Engineer: The target is an HPr family phosphocarrier protein from Bacillota: MKEKKIRFRHIEEMKDFVSAACRCEFDIDIISDRLVVDGKSILGVLSLNCDKELHVKYDGTEPYFEEMLGKYAVA

The starting binder is a nanobody: DVQLVESGGGLVQAGGSLRLSCAASGFTFSSSNMYWGRQAPGKGREWVSFISSDGGTIAYASSVKGRFTISRDNAKNTLYLQMNNLKPEDTALYYCAKLFVRRRRIHDSWGQGTQVTVSS

This is the structural model for those sequences.
């Protein structure tokens, strides 16, 4: 189980995230406080607050998804 | 009990057009953001387009932008997708969806879908 900290700054990053997540064969969960959001749900992801630290949890490896997550990573 | 019933799919030649409809019941359609998704055989789901409850915010996946148009009629509780210049890669089961929130989990509620098949 992998976990990454990310932040979305703009709605376009959210849309790109969902598109990349949907190409993965594994489930992707976004944890915002106590809520678990399906990372493949465009409406679910768009409901998240911009500029808030989020945790992305997944169990698998997809280079294009990992590369995309690097763009949104929180150090 | 939320119901989403898609229709308007079919077999069409490449370059052709189809208009999909989604009849909604069991929730306040005019207060719900909606989207169209699709799933090709053996593939994961893919979001296609979404529209806000009042129709003021619309977005498209890059693969369909300029070819597809989402719309809604809140008086008829119906969501639409106009698909023009269809390509074989648009072949998929198309479904409409809304957000489903229960306890701490947020995911989608969707219908059975309507099949779109684009022949080359």
């Amino acid at each position: 189980m992998k976990e990454k900290k990310i932040r979305f700054r703009h709605i376009e990053e959210m849309k790109d995230f969902v598109s990349a997540a949907c190409r993965c064969e594994f489930d992707i969960d976004i944890i915002s406080d106590r809520l678990v959001v399906d990372g493949k749900s465009i409406l679910g992801v768009l409901s998240l607050n911009c500029d808030k630290e989020l945790h992305v949890k997944y169990d698998g490896t997809e280079p294009y998804f990992e590369e995309m997550l690097g763009k949104y990573a929180v150090a | 009990d939320v119901q989403l019933v898609e229709s308007g799919g079919g077999l069409v030649q490449a370059g052709g057009s189809l208009r999909l409809s989604c009849a909604a019941s069991g929730f306040t359609f005019s207060s719900s953001n909606m989207y169209w998704g699709r799933q090709a055989p053996g593939k994961g789901r893919e979001w296609v387009s979404f529209i806000s409850s009042d129709g003021g915010t619309i977005a498209y996946a890059s693969s369909v932008k300029g070819r597809f148009t989402i719309s809604r009629d809140n008086a008829k509780n119906t969501l639409y997708l106009q698909m023009n210049n269809l390509k074989p890669e648009d072949t998929a089961l198309y479904y409409c969806a809304k957000l489903f929130v229960r306890r701490r989990r947020i995911h989608d509620s969707w219908g059975q879908g309507t099949q779109v098949t684009v022949s080359s």

Where do they meet?

Analyst: Every structure and outcome here is a computed prediction, not a laboratory measurement. Numbering is sequential along each chain, with no antibody scheme.

The target's helical residues I42, L43 and L46 form a hydrophobic patch, covered by the binder's N33, Y35, W47, F50 and L99. Beside it, CDR3 residues R104 and I106 pair backbone to backbone with the target strand carrying V36 and D38. Binder R45 and R105 form salt bridges to target D38 and D29 respectively, and binder D108 hydrogen bonds to target S41. This design is the template until a substitution improves on it.

Engineer: In the first round, does I106V weaken or strengthen binding?

Analyst: Neither; predicted binding is steady, and the template stays. Like isoleucine, valine touches target V37 and makes backbone hydrogen bonds to V36 and D38. Both it and binder R104 also gain contact with target L35. Valine is likewise beta-branched and suits strands, which probably makes it an easy replacement.

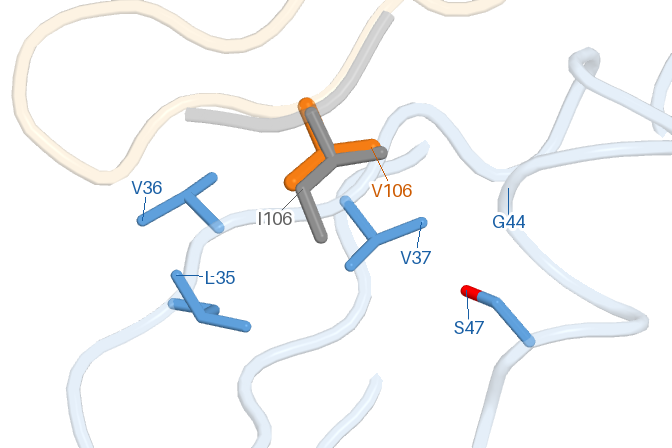
I106V, with the old side chain gray, the new one orange, and target L35, V36, V37, G44 and S47 blue. The close-ups each come from a single predicted structure, whose polar contacts are dashed; some don't hold up in repeat predictions, and the text doesn't count them.

Engineer: Is R104S a neutral change as far as binding goes?

Analyst: Yes, it is predicted to be neutral, so it isn't adopted. Serine gives up arginine's contact with target R34 but keeps the backbone hydrogen bond to V36, while binder I106 picks up target L35. This position seems to contribute mostly through its main chain.

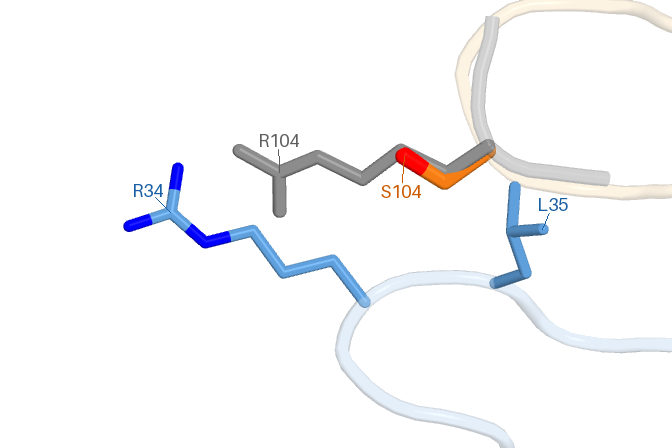
R104S beside target R34 and L35.

Engineer: Tell me whether L99D raises, lowers or preserves binding.

Analyst: It lowers predicted binding sharply and is dropped. Leucine in this CDR3 position rests against target L43, whereas the aspartate variant can't be placed reliably. The likely cost is losing a nonpolar contact and pulling a charge out of water against a hydrophobic surface.

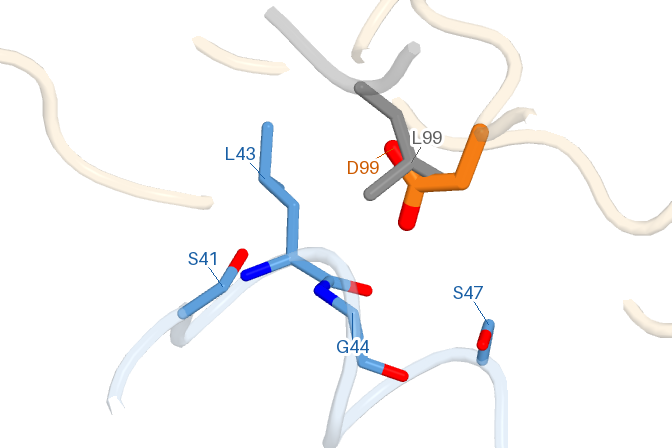
L99D with target S41, L43, G44 and S47.

Engineer: Good or bad for binding: L99N?

Analyst: Bad, by the prediction, so leucine stays. Its contact with target L43 again gives way to an uncertain binding mode. Asparagine is close to aspartate in size but uncharged, and its smaller penalty suggests that polarity hurts here and charge adds to the damage.

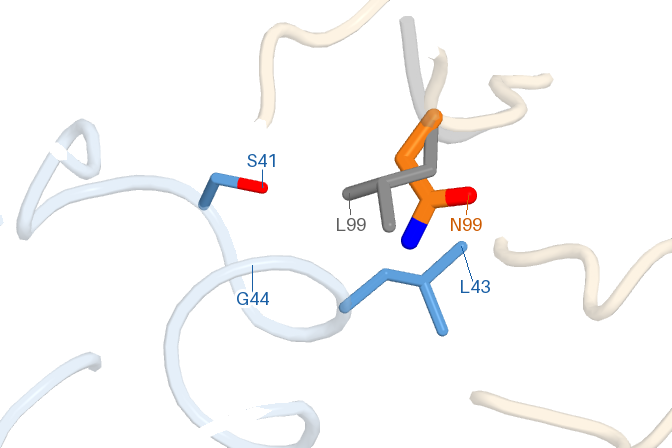
L99N laid onto the template's pose, near target S41, L43 and G44.

Engineer: In your view, does R105M push affinity up or down?

Analyst: Neither direction, it seems from the prediction, and the template is unchanged. Arginine pairs with target D29 and touches V36. Methionine finds no consistent partner, and the binder docks differently, so the tie doesn't show that the salt bridge is dispensable in the original arrangement.

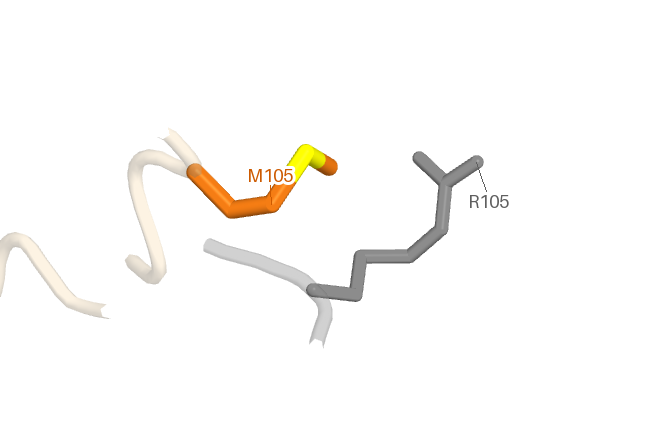
R105M, with the old binder laid onto the new pose.

Engineer: Does binding survive A97W intact?

Analyst: No, modelled binding weakens greatly, and alanine is kept. At the base of CDR3, it only grazes target L43. With tryptophan, no dependable complex emerges. There may be too little room for an indole ring without disturbing the loop or the interface.

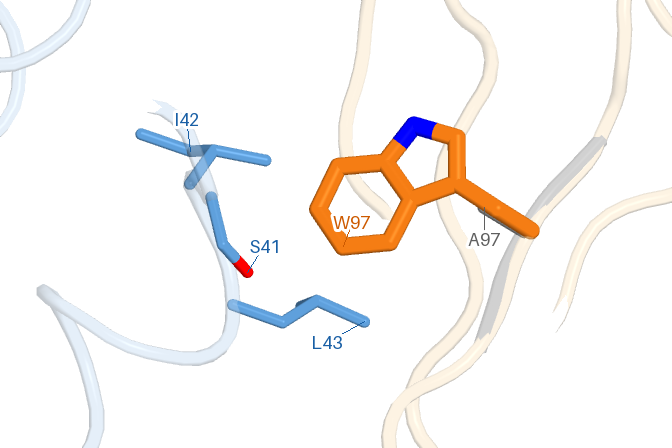
A97W laid onto the template's pose, with target S41, I42 and L43.

Engineer: Does D108Q weaken or strengthen binding?

Analyst: Neither; computed binding holds about level, and the substitution isn't retained. Aspartate sits against target S41 and hydrogen bonds to it, while glutamine merely brushes L43, and the binder shifts. Binder N33 loses target L43, Y35 loses I42, and R45 loses its salt bridge to D38. In exchange, binder W47 and A59 reach target L46, and T57 reaches target I11. The new contacts may offset the losses.

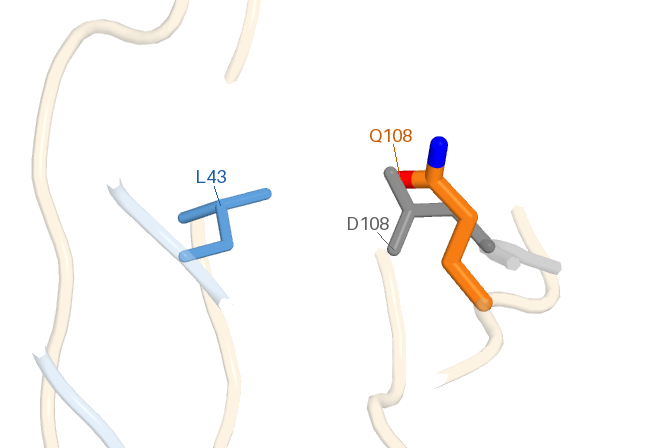
D108Q near target L43, with the old binder laid onto the new pose.

Engineer: Is D108N neutral for binding?

Analyst: No, it is predicted to be detrimental, so aspartate remains. The arrangement with the bond to target S41 is replaced by an uncertain one. An amide generally accepts hydrogen bonds less strongly than a carboxylate, and asparagine apparently lacks the compensating shift seen with glutamine.

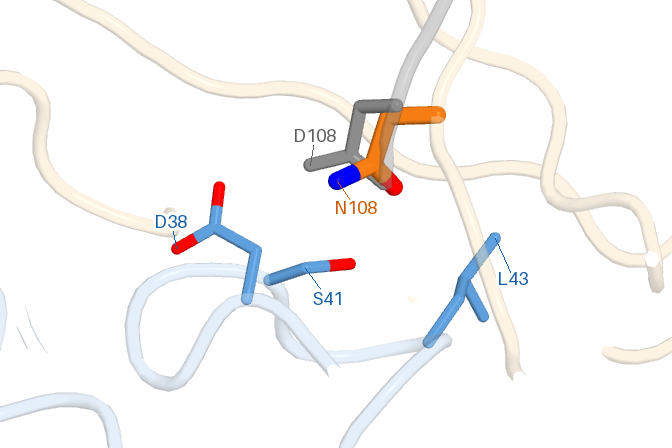
D108N laid onto the template's pose, with target D38, S41 and L43.

Engineer: Does R105I raise, lower or preserve binding?

Analyst: It preserves predicted binding, without displacing the template. Arginine's contacts with target D29 and V36 disappear, and isoleucine makes no lasting ones of its own. As with methionine, the binder takes another orientation, which may make up the difference.

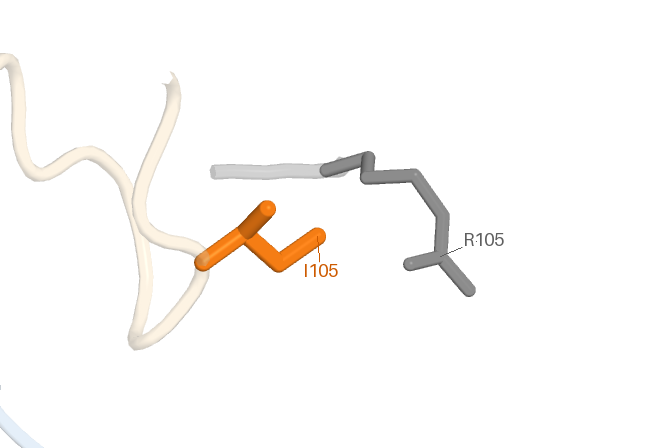
R105I, with the old binder laid onto the new pose.

Engineer: Is H107S good or bad for binding?

Analyst: Good; predicted binding improves, and this becomes the template. Histidine and serine both only skim target D38, and binder R105 loses its contact with target V36, so the contacts don't explain the gain. Perhaps a smaller side chain lets CDR3 settle more easily.

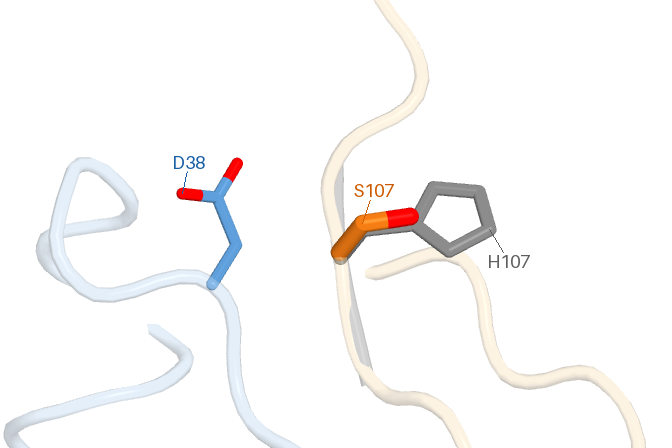
H107S beside target D38.

Engineer: With S107 in place, which way does R105W push affinity?

Analyst: Down, and a long way in the prediction, so arginine stays. The salt bridge to target D29 goes, tryptophan finds no stable contact, and the binder sits differently. Every replacement tried here changes the pose. This one may cost more because of its bulk or because it faces a better template.

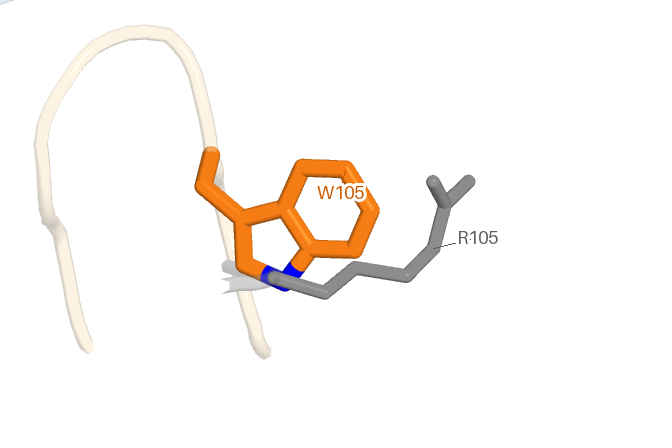
R105W, with the old binder laid onto the new pose.

Engineer: Does binding survive D108N on this template?

Analyst: No, it is expected to weaken severely, and the substitution is discarded. Aspartate still bonds to target S41 in the template, while the asparagine variant again has no well-defined placement. That supports a role for the carboxylate in holding this pose.

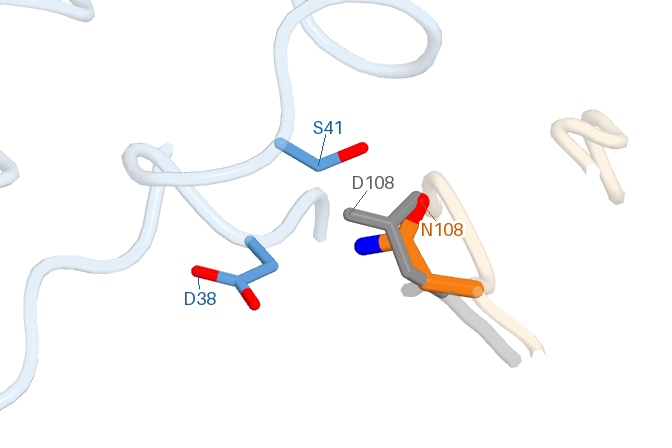
D108N laid onto the template's pose, near target D38 and S41.

Engineer: Does N33W, in CDR1, weaken or strengthen binding?

Analyst: It strengthens predicted binding and joins H107S in the template. Both asparagine and tryptophan lie against target L43, but a broad aromatic ring probably covers that nonpolar side chain better than a small amide. Framework R45 also gains a backbone hydrogen bond with target C22, which may contribute.

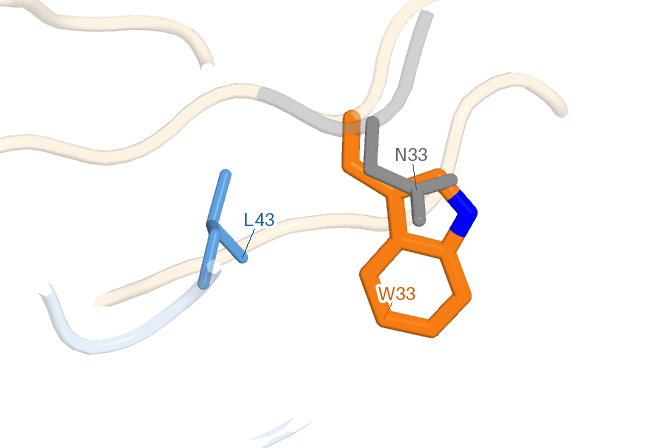
N33W beside target L43.

Engineer: Is S107D a neutral change?

Analyst: No, it harms computed binding, so serine is kept. Serine has only glancing contact with target D38 and S41, whereas aspartate puts a negative charge close to D38, making repulsion the likely cause. Contact with target L35 also passes from binder R104 to I106.

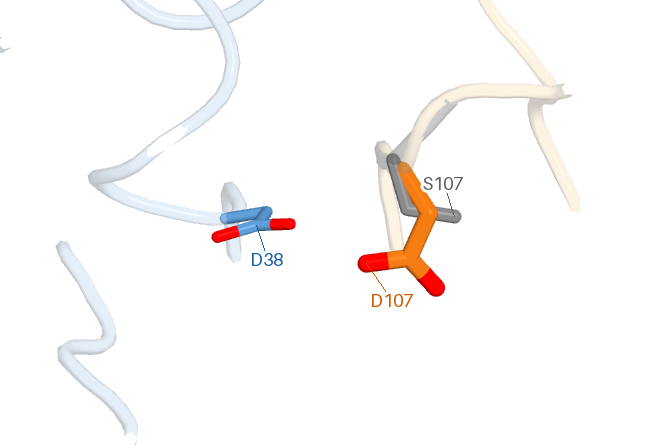
S107D beside target D38.

Engineer: Tell me whether I106E raises, lowers or preserves binding.

Analyst: It lowers modelled binding greatly and is dropped. Isoleucine rests on target V37 while its backbone pairs with V36 and D38. With glutamate, the binder's position becomes unreliable. A charge against that valine plausibly destabilizes the strand pairing too.

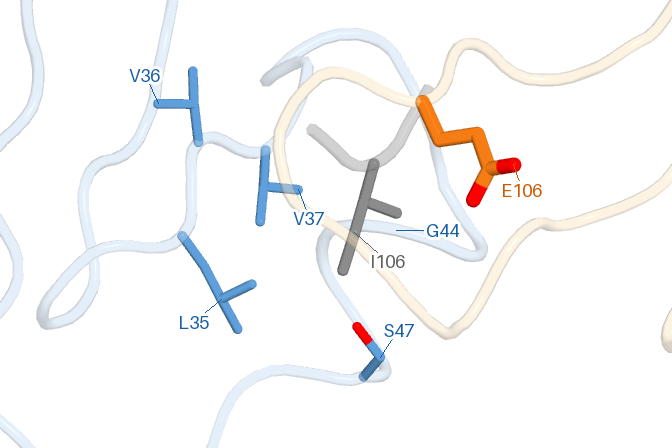
I106E laid onto the template's pose, with target L35, V36, V37, G44 and S47.

Engineer: Good or bad on the current template: I106V?

Analyst: Neither good nor bad for predicted binding, so isoleucine stays. As in the first round, valine keeps the backbone bonds to target V36 and D38 and the contact with V37, and adds L35. Either branched hydrophobic residue seems to serve.

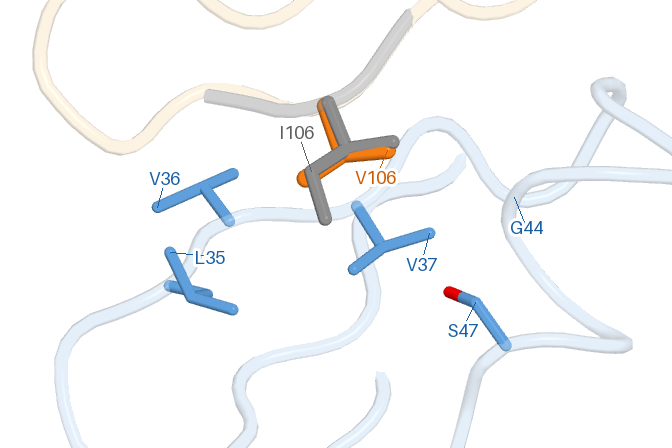
I106V with target L35, V36, V37, G44 and S47.

Engineer: Would you say D108E moves affinity up or down?

Analyst: Down, steeply, in the prediction, and the template stands. Glutamate keeps aspartate's contact and hydrogen bond with target S41, adds a bond to the I42 backbone, and no longer sits close to the negative D38. Binder R105 regains target V36, while R45 loses its backbone bond to target C22. These mostly favorable-looking changes don't explain so large a loss, but charge alone appears insufficient here.

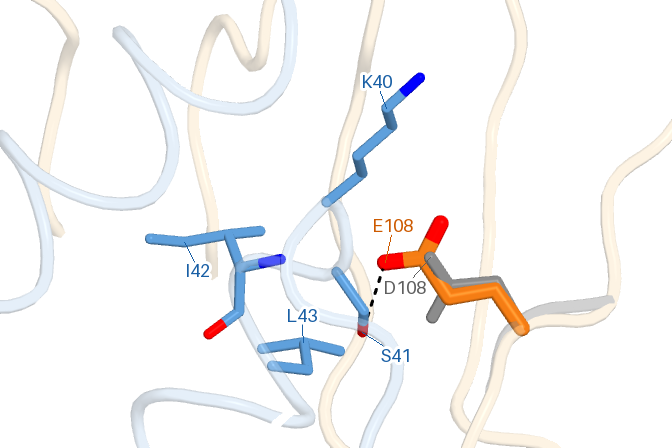
D108E with target K40, S41, I42 and L43.

Engineer: Which design comes out best overall?

Analyst: The one carrying N33W and H107S: DVQLVESGGGLVQAGGSLRLSCAASGFTFSSSWMYWGRQAPGKGREWVSFISSDGGTIAYASSVKGRFTISRDNAKNTLYLQMNNLKPEDTALYYCAKLFVRRRRISDSWGQGTQVTVSS

It is predicted to bind far better than the starting design, with moderate confidence in the modelled interface.

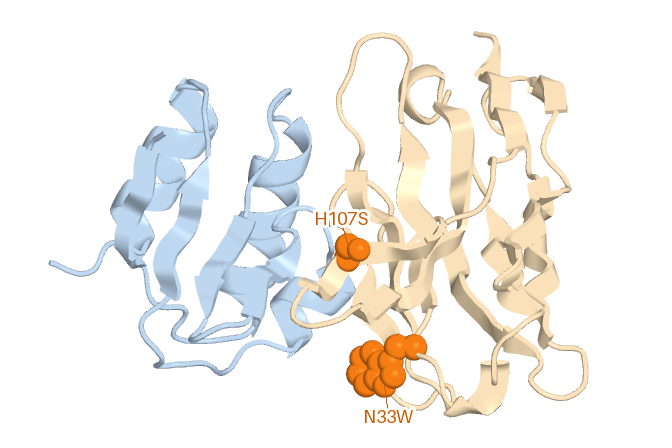
The final complex, with the target pale blue, the binder pale orange, and the side chains of W33 and S107 as orange spheres.

Engineer: What does this target want from a binder?

Analyst: The predictions favor nonpolar cover over target I42, L43 and L46, with tryptophan at binder position 33 and leucine at 99. Binder Y35, W47 and F50 complete that cover and R45 bridges to target D38, though no substitution tests those positions. Bulk doesn't help everywhere: position 97 does much better as alanine than as tryptophan.

Along the target's strand, they favor backbone pairing through binder positions 104 and 106. Position 104 accepts arginine or serine, and 106 isoleucine or valine. Serine is the best residue tried at 107. Binder R105 and D108 appear to hold the pose through target D29 and S41, and no replacement improves on either.

They argue against aspartate or asparagine at 99, negative charge at 106 or 107, tryptophan at 105, and even the seemingly conservative asparagine or glutamate at 108.